Engineer: The target is a DUF6957 domain-containing protein from Pseudomonadota.

Target sequence: MDLTRLAKLFGGQGTPIDGCSLSAKEAALSAQEKYAPRPYCLVSDWTILDLEVNSDELMALHTRGLEPVLVYAPCVVLDSRGRYQPGDWVRTSFQIGFESSGFFLTKNTVYVLLGRGNRQWITIDDLDALVGQ

Starting nanobody: EVQLVESGGGLVQPGGSLRLSCAASGFESPPGIMGWFRQAPGQEREFVALIVLAGKRIDYEDSAKGRFTISRDNAKNTVYLQMNSLKPEDTGVYFCAASLFHTRYPDAYIYWGQGTQVTVSS

Here is the predicted structure of the unmutated complex.
């Protein structure tokens, strides 16, 4: 992970946006009730990333039922399958859905975006700086 | 239209070798990340190896380290997987795939080939 590049990417460029207003406990119960057996992951201080893609890439995403949208979160609060420990960071896969109540869906996981966060554009090159998952 | 076409699969005895090829065509720009995944019957697709065009970075899943080698011919837009010391647990359909960014997660790969069967049996 390139910490200097991460700081530059997230230093004040996003648009504030509200996520899930539920407590962590309520959010976990809601995610499980609504989306089981899909695992869930509660995150805080998150940023929704709109990925700049060309038309061929957009078509490829749409053919697979995906949108060019991801989430970066420096703080996992709870992961239902223990794939992450509290305080870990995560970069999600592509969005398949997004509930206005702050539930960000990927093919394999529901990410609950706790509290407030940001939304911003990102290039493919800058997304590559988010090494990991 | 983007296409990834795998070849080189087959039947081989344990300890044998196979070389898989993945020819990529139809991209406006060469994909930055190409990878190999395998799927055994009744299992999910599992990461095997990836190669980054620009950064010369190569990642392998643990059981492939030391046995498999991924390489890329950028002029031909072709990726290879040399598989040595093959084991029965390597049996499955091997898929070539391409991603916009570095990831081992199959659900983040947006271009996929049709797959080529690899069978390792005694």
């Amino acid at each position: 992970m390139d910490l200097t590049r991460l700081a530059k990417l997230f230093g004040g460029q996003g648009t504030p946006i509200d996520g899930c207003s539920l407590s962590a406990k309520e959010a976990a119960l809601s995610a499980q009730e609504k989306y089981a057996p899909r695992p869930y992951c509660l995150v805080s201080d998150w940023t929704i990333l709109d990925l700049e893609v060309n038309s061929d890439e957009l078509m490829a995403l749409h053919t697979r039922g995906l949108e060019p949208v991801l989430v970066y979160a420096p703080c996992v609060v709870l992961d239902s399958r223990g794939r992450y420990q509290p305080g870990d960071w995560v970069r999600t896969s592509f969005q398949i859905g997004f509930e206005s109540s702050g539930f960000f869906l990927t093919k394999n996981t529901v990410y609950v975006l706790l509290g407030r966060g940001n939304r911003q554009w990102i290039t493919i090159d800058d997304l590559d700086a988010l090494v990991g998952q | 239209e983007v296409q990834l076409v795998e070849s080189g699969g087959g039947l081989v005895q344990p300890g044998g070798s196979l070389r898989l090829s993945c020819a990529a065509s139809g991209f406006e720009s060469p994909p930055g990340i190409m990878g190999w995944f395998r799927q055994a019957p009744g299992q999910e697709r599992e990461f095997v190896a990836l190669i980054v065009l620009a950064g010369k970075r190569i990642d392998y899943e643990d059981s492939a380290k030391g046995r498999f080698t991924i390489s890329r011919d950028n002029a031909k837009n072709t990726v290879y997987l040399q598989m040595n010391s093959l084991k029965p647990e390597d049996t499955g359909v091997y898929f070539c795939a391409a991603s916009l960014f570095h990831t081992r997660y199959p659900d983040a790969y947006i271009y996929w080939g049709q797959g080529t069967q690899v069978t390792v049996s005694s």

Analyst: All the structures and binding changes here are computed predictions, not laboratory measurements.

Engineer: Numbering sequentially along each chain, the first round changes the binder's Y to L at position 105 and Y to L at position 111. What happens?

Analyst: The pair is expected to reduce affinity sharply. Both tyrosines sit in CDR3, where Y105 hydrogen-bonds to the target's Y84 and Y111 rests against its A60. Leucine has neither the ring nor the hydroxyl, but the variant cannot be placed reliably on the target, and neither mutation can be blamed alone.

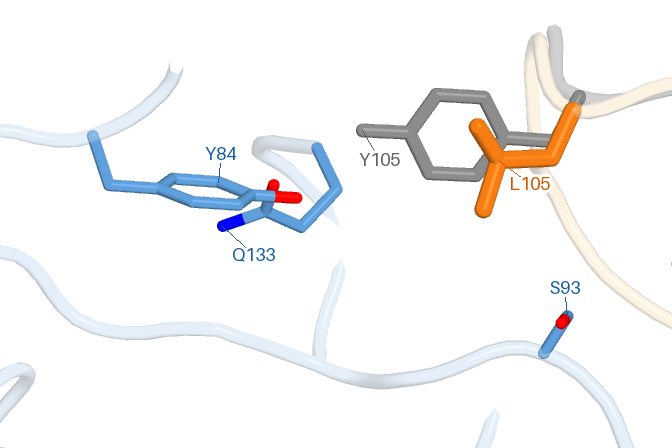
Y to L at position 105, with the old side chain gray, the new one orange, and target Y84, S93 and Q133 blue. Only one of the repeated predictions is pictured each time, with dashes for its possible hydrogen bonds; the text follows the consensus of the predictions, so the two can differ.

Engineer: Back on the starting design, what about Y to D at position 105?

Analyst: That is predicted to be helpful, and it becomes the best design so far. The hydrogen bond to target Y84 disappears, and the aspartate only grazes target S93 and N108. A small, charged residue may suit this spot, though the contacts don't explain the gain.

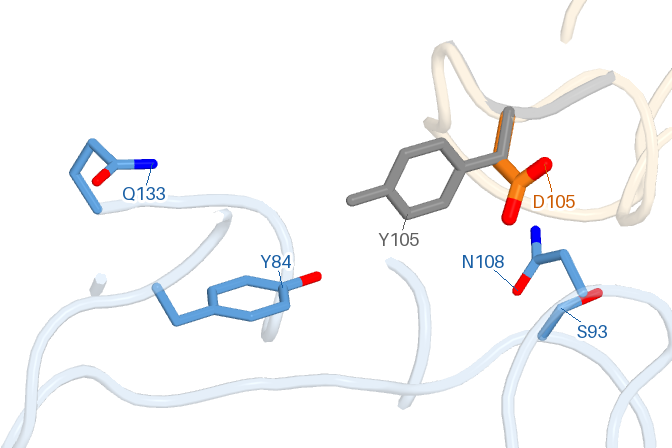
Y to D at position 105, with target Y84, S93 and N108.

Engineer: Keeping that, how do F to Y at position 101 and Y to V at position 111 fare?

Analyst: They underperform badly in silico, leaving no dependable binding pose. The binder's F101, in CDR3, nestles among target L70, R91, F94, L127 and D128. An added hydroxyl may be hard to bury there, while valine may fall short of target A60. Either could be responsible.

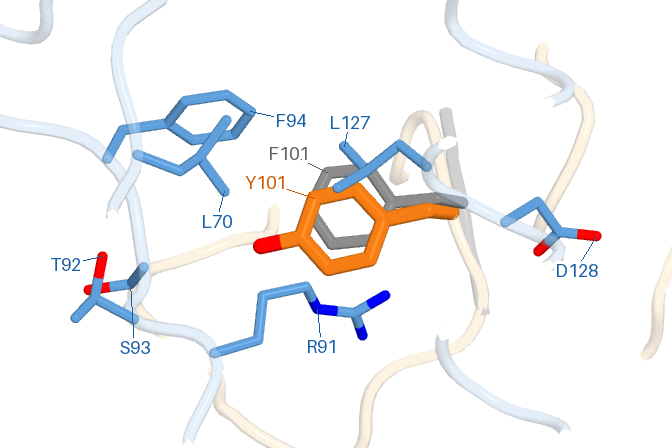
F to Y at position 101, with target L70, R91, F94, L127 and D128.

Engineer: And Y to M at position 111 by itself?

Analyst: It is predicted to be very harmful. Methionine still touches target A60, as tyrosine does. Elsewhere, binder W112 meets target R64, and binder E28 no longer sits close to the like-charged target D56. None of that accounts for the loss, although the broad, rigid ring may supply support that a flexible chain cannot.

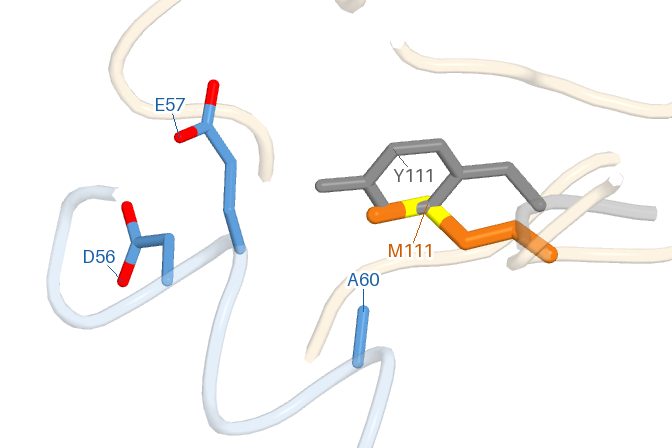
Y to M at position 111, with target D56, E57 and A60.

Engineer: What comes of L to F at position 100 with D to S at position 107?

Analyst: Affinity is expected to fall steeply. In CDR3, the binder's L100 lies against target E57 and I124, and phenylalanine also reaches target L51, L61 and F94. Serine keeps the aspartate's contact with target K107. The ring might crowd the site, or the lost negative charge might matter beside that lysine. Touching more of the target doesn't guarantee a better fit.

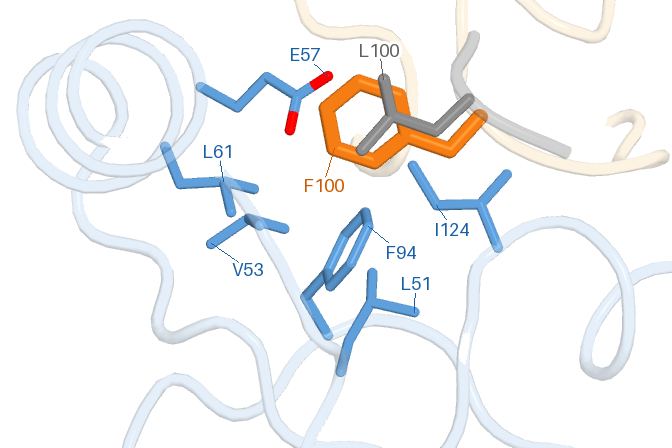
L to F at position 100, with target L51, E57, L61, F94 and I124.

Engineer: How about I to V at position 110?

Analyst: Valine underperforms in silico, so isoleucine stays. Either residue at this CDR3 position leans on A60 and L61 in a target helix. Valine is a carbon smaller and probably fills that hydrophobic space less snugly.

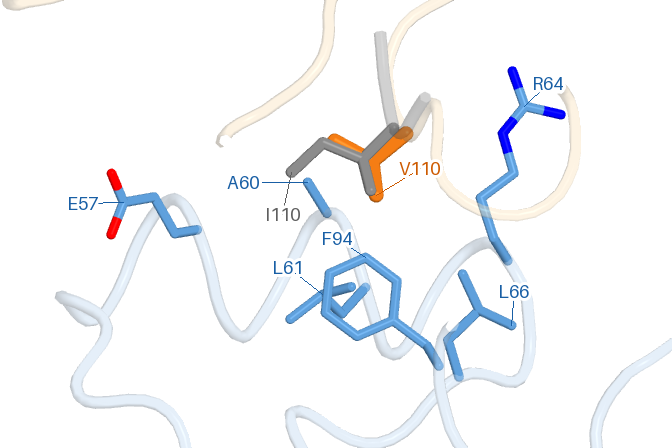
I to V at position 110, with target A60, L61, R64 and F94.

Engineer: The next round combines H to S at position 102, A to F at position 108 and I to D at position 110. What is the result?

Analyst: Together these CDR3 mutations are predicted to be severely harmful, and the binder's placement becomes uncertain. Beforehand, its H102 makes backbone hydrogen bonds with target R91 and D128 and touches target V131, while its A108 skims target S93 and F94. Phenylalanine may be too bulky there, and aspartate would bring a charge up to the nonpolar target A60 and L61. The effects can't be separated.

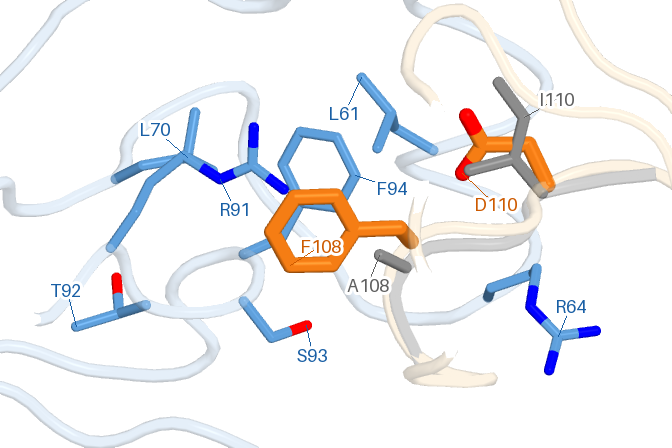
I to D at position 110 and A to F at position 108, laid onto the earlier design's pose, with target L61, R64, S93 and F94.

Engineer: Suppose I to D at position 110 comes with H to K at position 102 instead?

Analyst: This is also expected to reduce affinity greatly, again without a trustworthy pose. The shared aspartate is a reasonable suspect, since it replaces a hydrophobic contact. However, both variants also remove the histidine ring that lies against target V131, so the cause stays open.

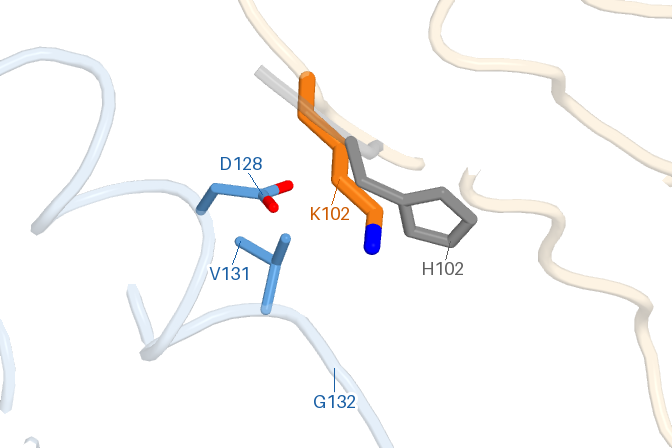
H to K at position 102, with target D128, V131 and G132.

Engineer: In CDR1, what do E to T at position 28 and G to K at position 32 do?

Analyst: They are expected to enhance affinity, and both carry forward. The binder's E28 puts a negative charge near target D56, whereas threonine hydrogen-bonds to that aspartate. Its G32 has no lasting contact, but lysine lies along target I124 and forms a salt bridge with target D125. Both plausibly complement these acidic helices, though their individual shares are unknown.

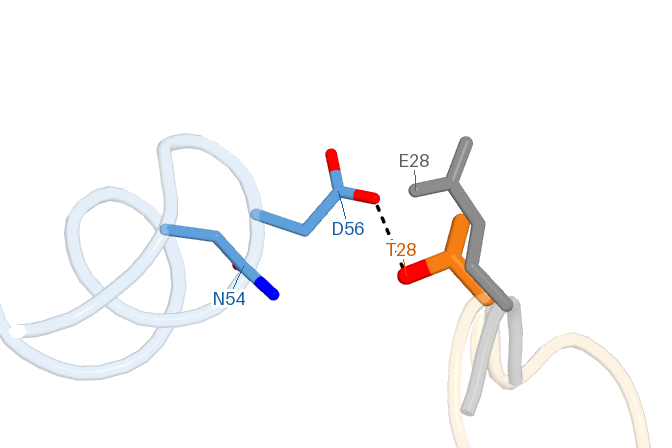
E to T at position 28, with target N54 and D56.

Engineer: From there, what about F to H at position 101 and T to V at position 103?

Analyst: That variant underperforms by a wide margin in silico, and no clear binding mode emerges. Histidine is smaller and more polar than phenylalanine, so it may be a poor match for target L70, F94 and L127. The binder's T103, also in CDR3, only brushes target R91, but its replacement could contribute too.

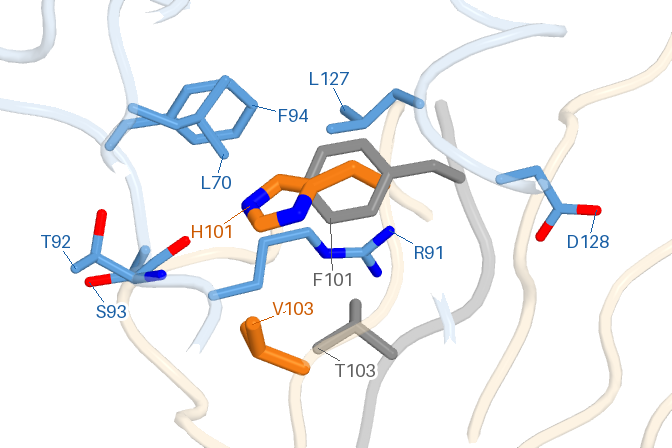
F to H at position 101 and T to V at position 103, with target L70, R91, F94 and L127.

Engineer: And I to V at position 33?

Analyst: It is predicted to be harmless but brings no real gain, so it isn't kept. Neither side chain at this CDR1 position engages the target consistently.

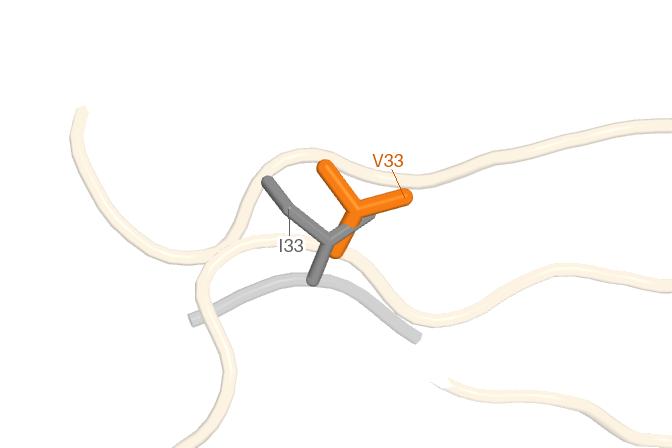
I to V at position 33, with no target residue near enough to draw.

Engineer: How does D to I at position 107 compare?

Analyst: A large drop in affinity is expected. In the best design so far, the aspartate touches target K107 and hydrogen-bonds to target N108. Isoleucine touches both but loses the bond and the charge, which suggests that this target loop prefers a polar, probably acidic, partner.

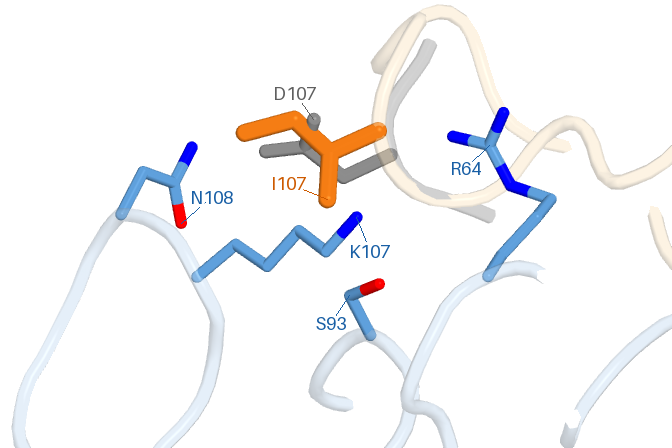
D to I at position 107, with target K107 and N108.

Engineer: Take L to H at position 100, D to R at position 105 and Y to E at position 109. What follows?

Analyst: The combination is predicted to be highly harmful and yields no convincing pose. Histidine adds polarity near target I124, arginine reverses the charge near target S93 and N108, and glutamate replaces a CDR3 tyrosine that has a backbone hydrogen bond with target R64. Any of these could unsettle the loop.

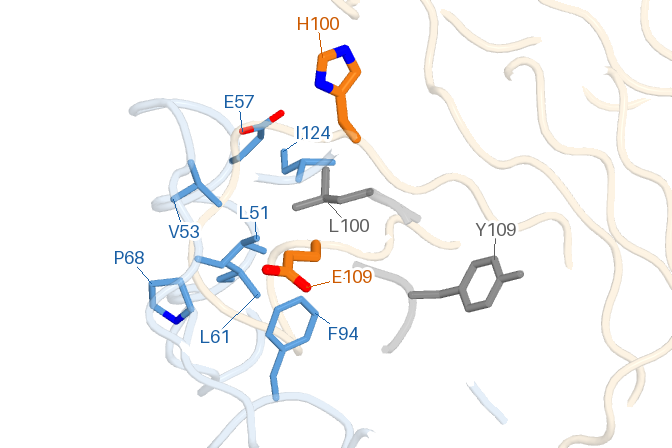
L to H at position 100 and Y to E at position 109, laid onto the earlier design's pose, with target E57, L61, F94 and I124.

Engineer: What if the mutation is D to Y at position 105?

Analyst: Restoring tyrosine is expected to reduce affinity, so aspartate remains. The hydrogen bond to target Y84 returns in place of faint contacts with target S93 and N108. As in the second round, that bond isn't enough to make tyrosine the favored residue.

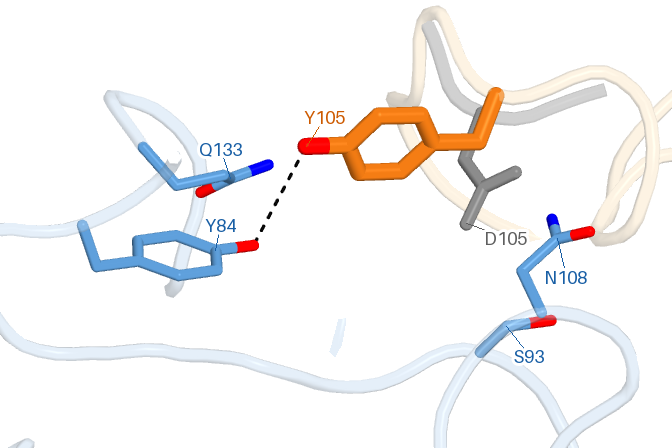
D to Y at position 105, with target Y84, S93 and N108.

Engineer: And I to V at position 33, I to T at position 58 and P to V at position 106 together?

Analyst: This set outperforms the best design so far in silico and is kept. The positions lie in CDR1, CDR2 and CDR3 respectively, and none holds a stable target contact before or after, so contacts offer no explanation. Since binder V33 makes little difference alone, the other mutations or the combination may matter, perhaps through loop shape.

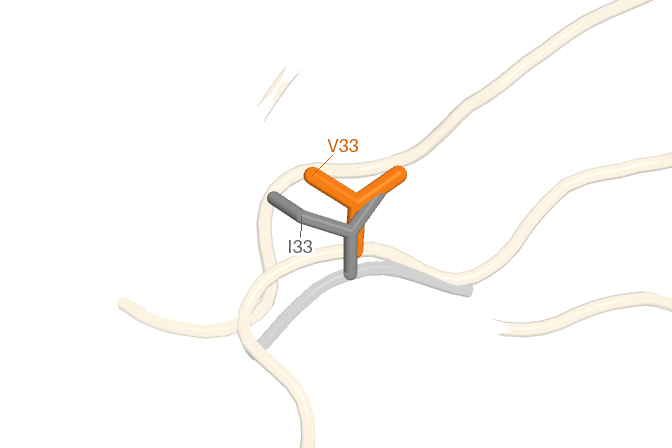
I to V at position 33, with no target residue within drawing range.

Engineer: Which design comes out best overall?

Analyst: That one, which far outperforms the start in silico. It differs by carrying T28, K32, V33, T58, D105 and V106.

Its sequence: EVQLVESGGGLVQPGGSLRLSCAASGFTSPPKVMGWFRQAPGQEREFVALIVLAGKRTDYEDSAKGRFTISRDNAKNTVYLQMNSLKPEDTGVYFCAASLFHTRDVDAYIYWGQGTQVTVSS

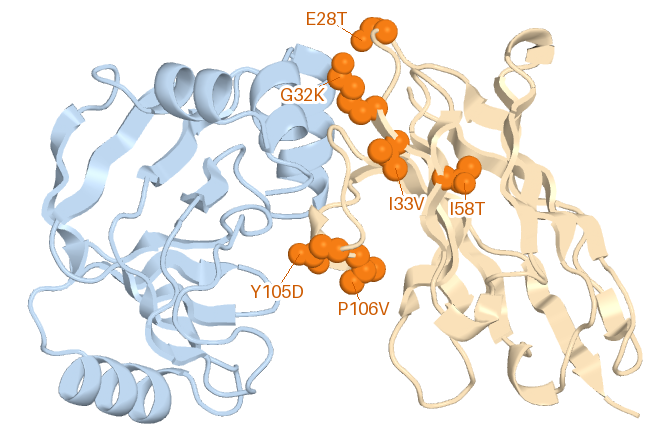
The whole final complex, with the target pale blue, the binder pale orange and side chains that differ from the start as orange spheres.

Engineer: So what does this target want from a binder?

Analyst: The predictions favor a closely fitted, hydrophobic CDR3. That means leucine at position 100 against target E57 and I124, phenylalanine at 101 among target L70, F94 and L127, isoleucine at 110 against target L61, R64 and F94, and tyrosine at 111 over target A60.

Around that core they favor polar partners: binder H102 with its backbone bonds to target R91 and D128, and binder D107 beside target K107 and N108. In CDR1, a neutral hydrogen-bonding residue at 28 and a positive one at 32 together suit target D56 and D125.

They disfavor shortening the binder's I110, replacing its Y111 with methionine, making position 107 hydrophobic, or choosing tyrosine over aspartate at 105. Adding polarity at binder positions 100, 101 or 110 also looks risky, though that evidence comes only from combined mutations.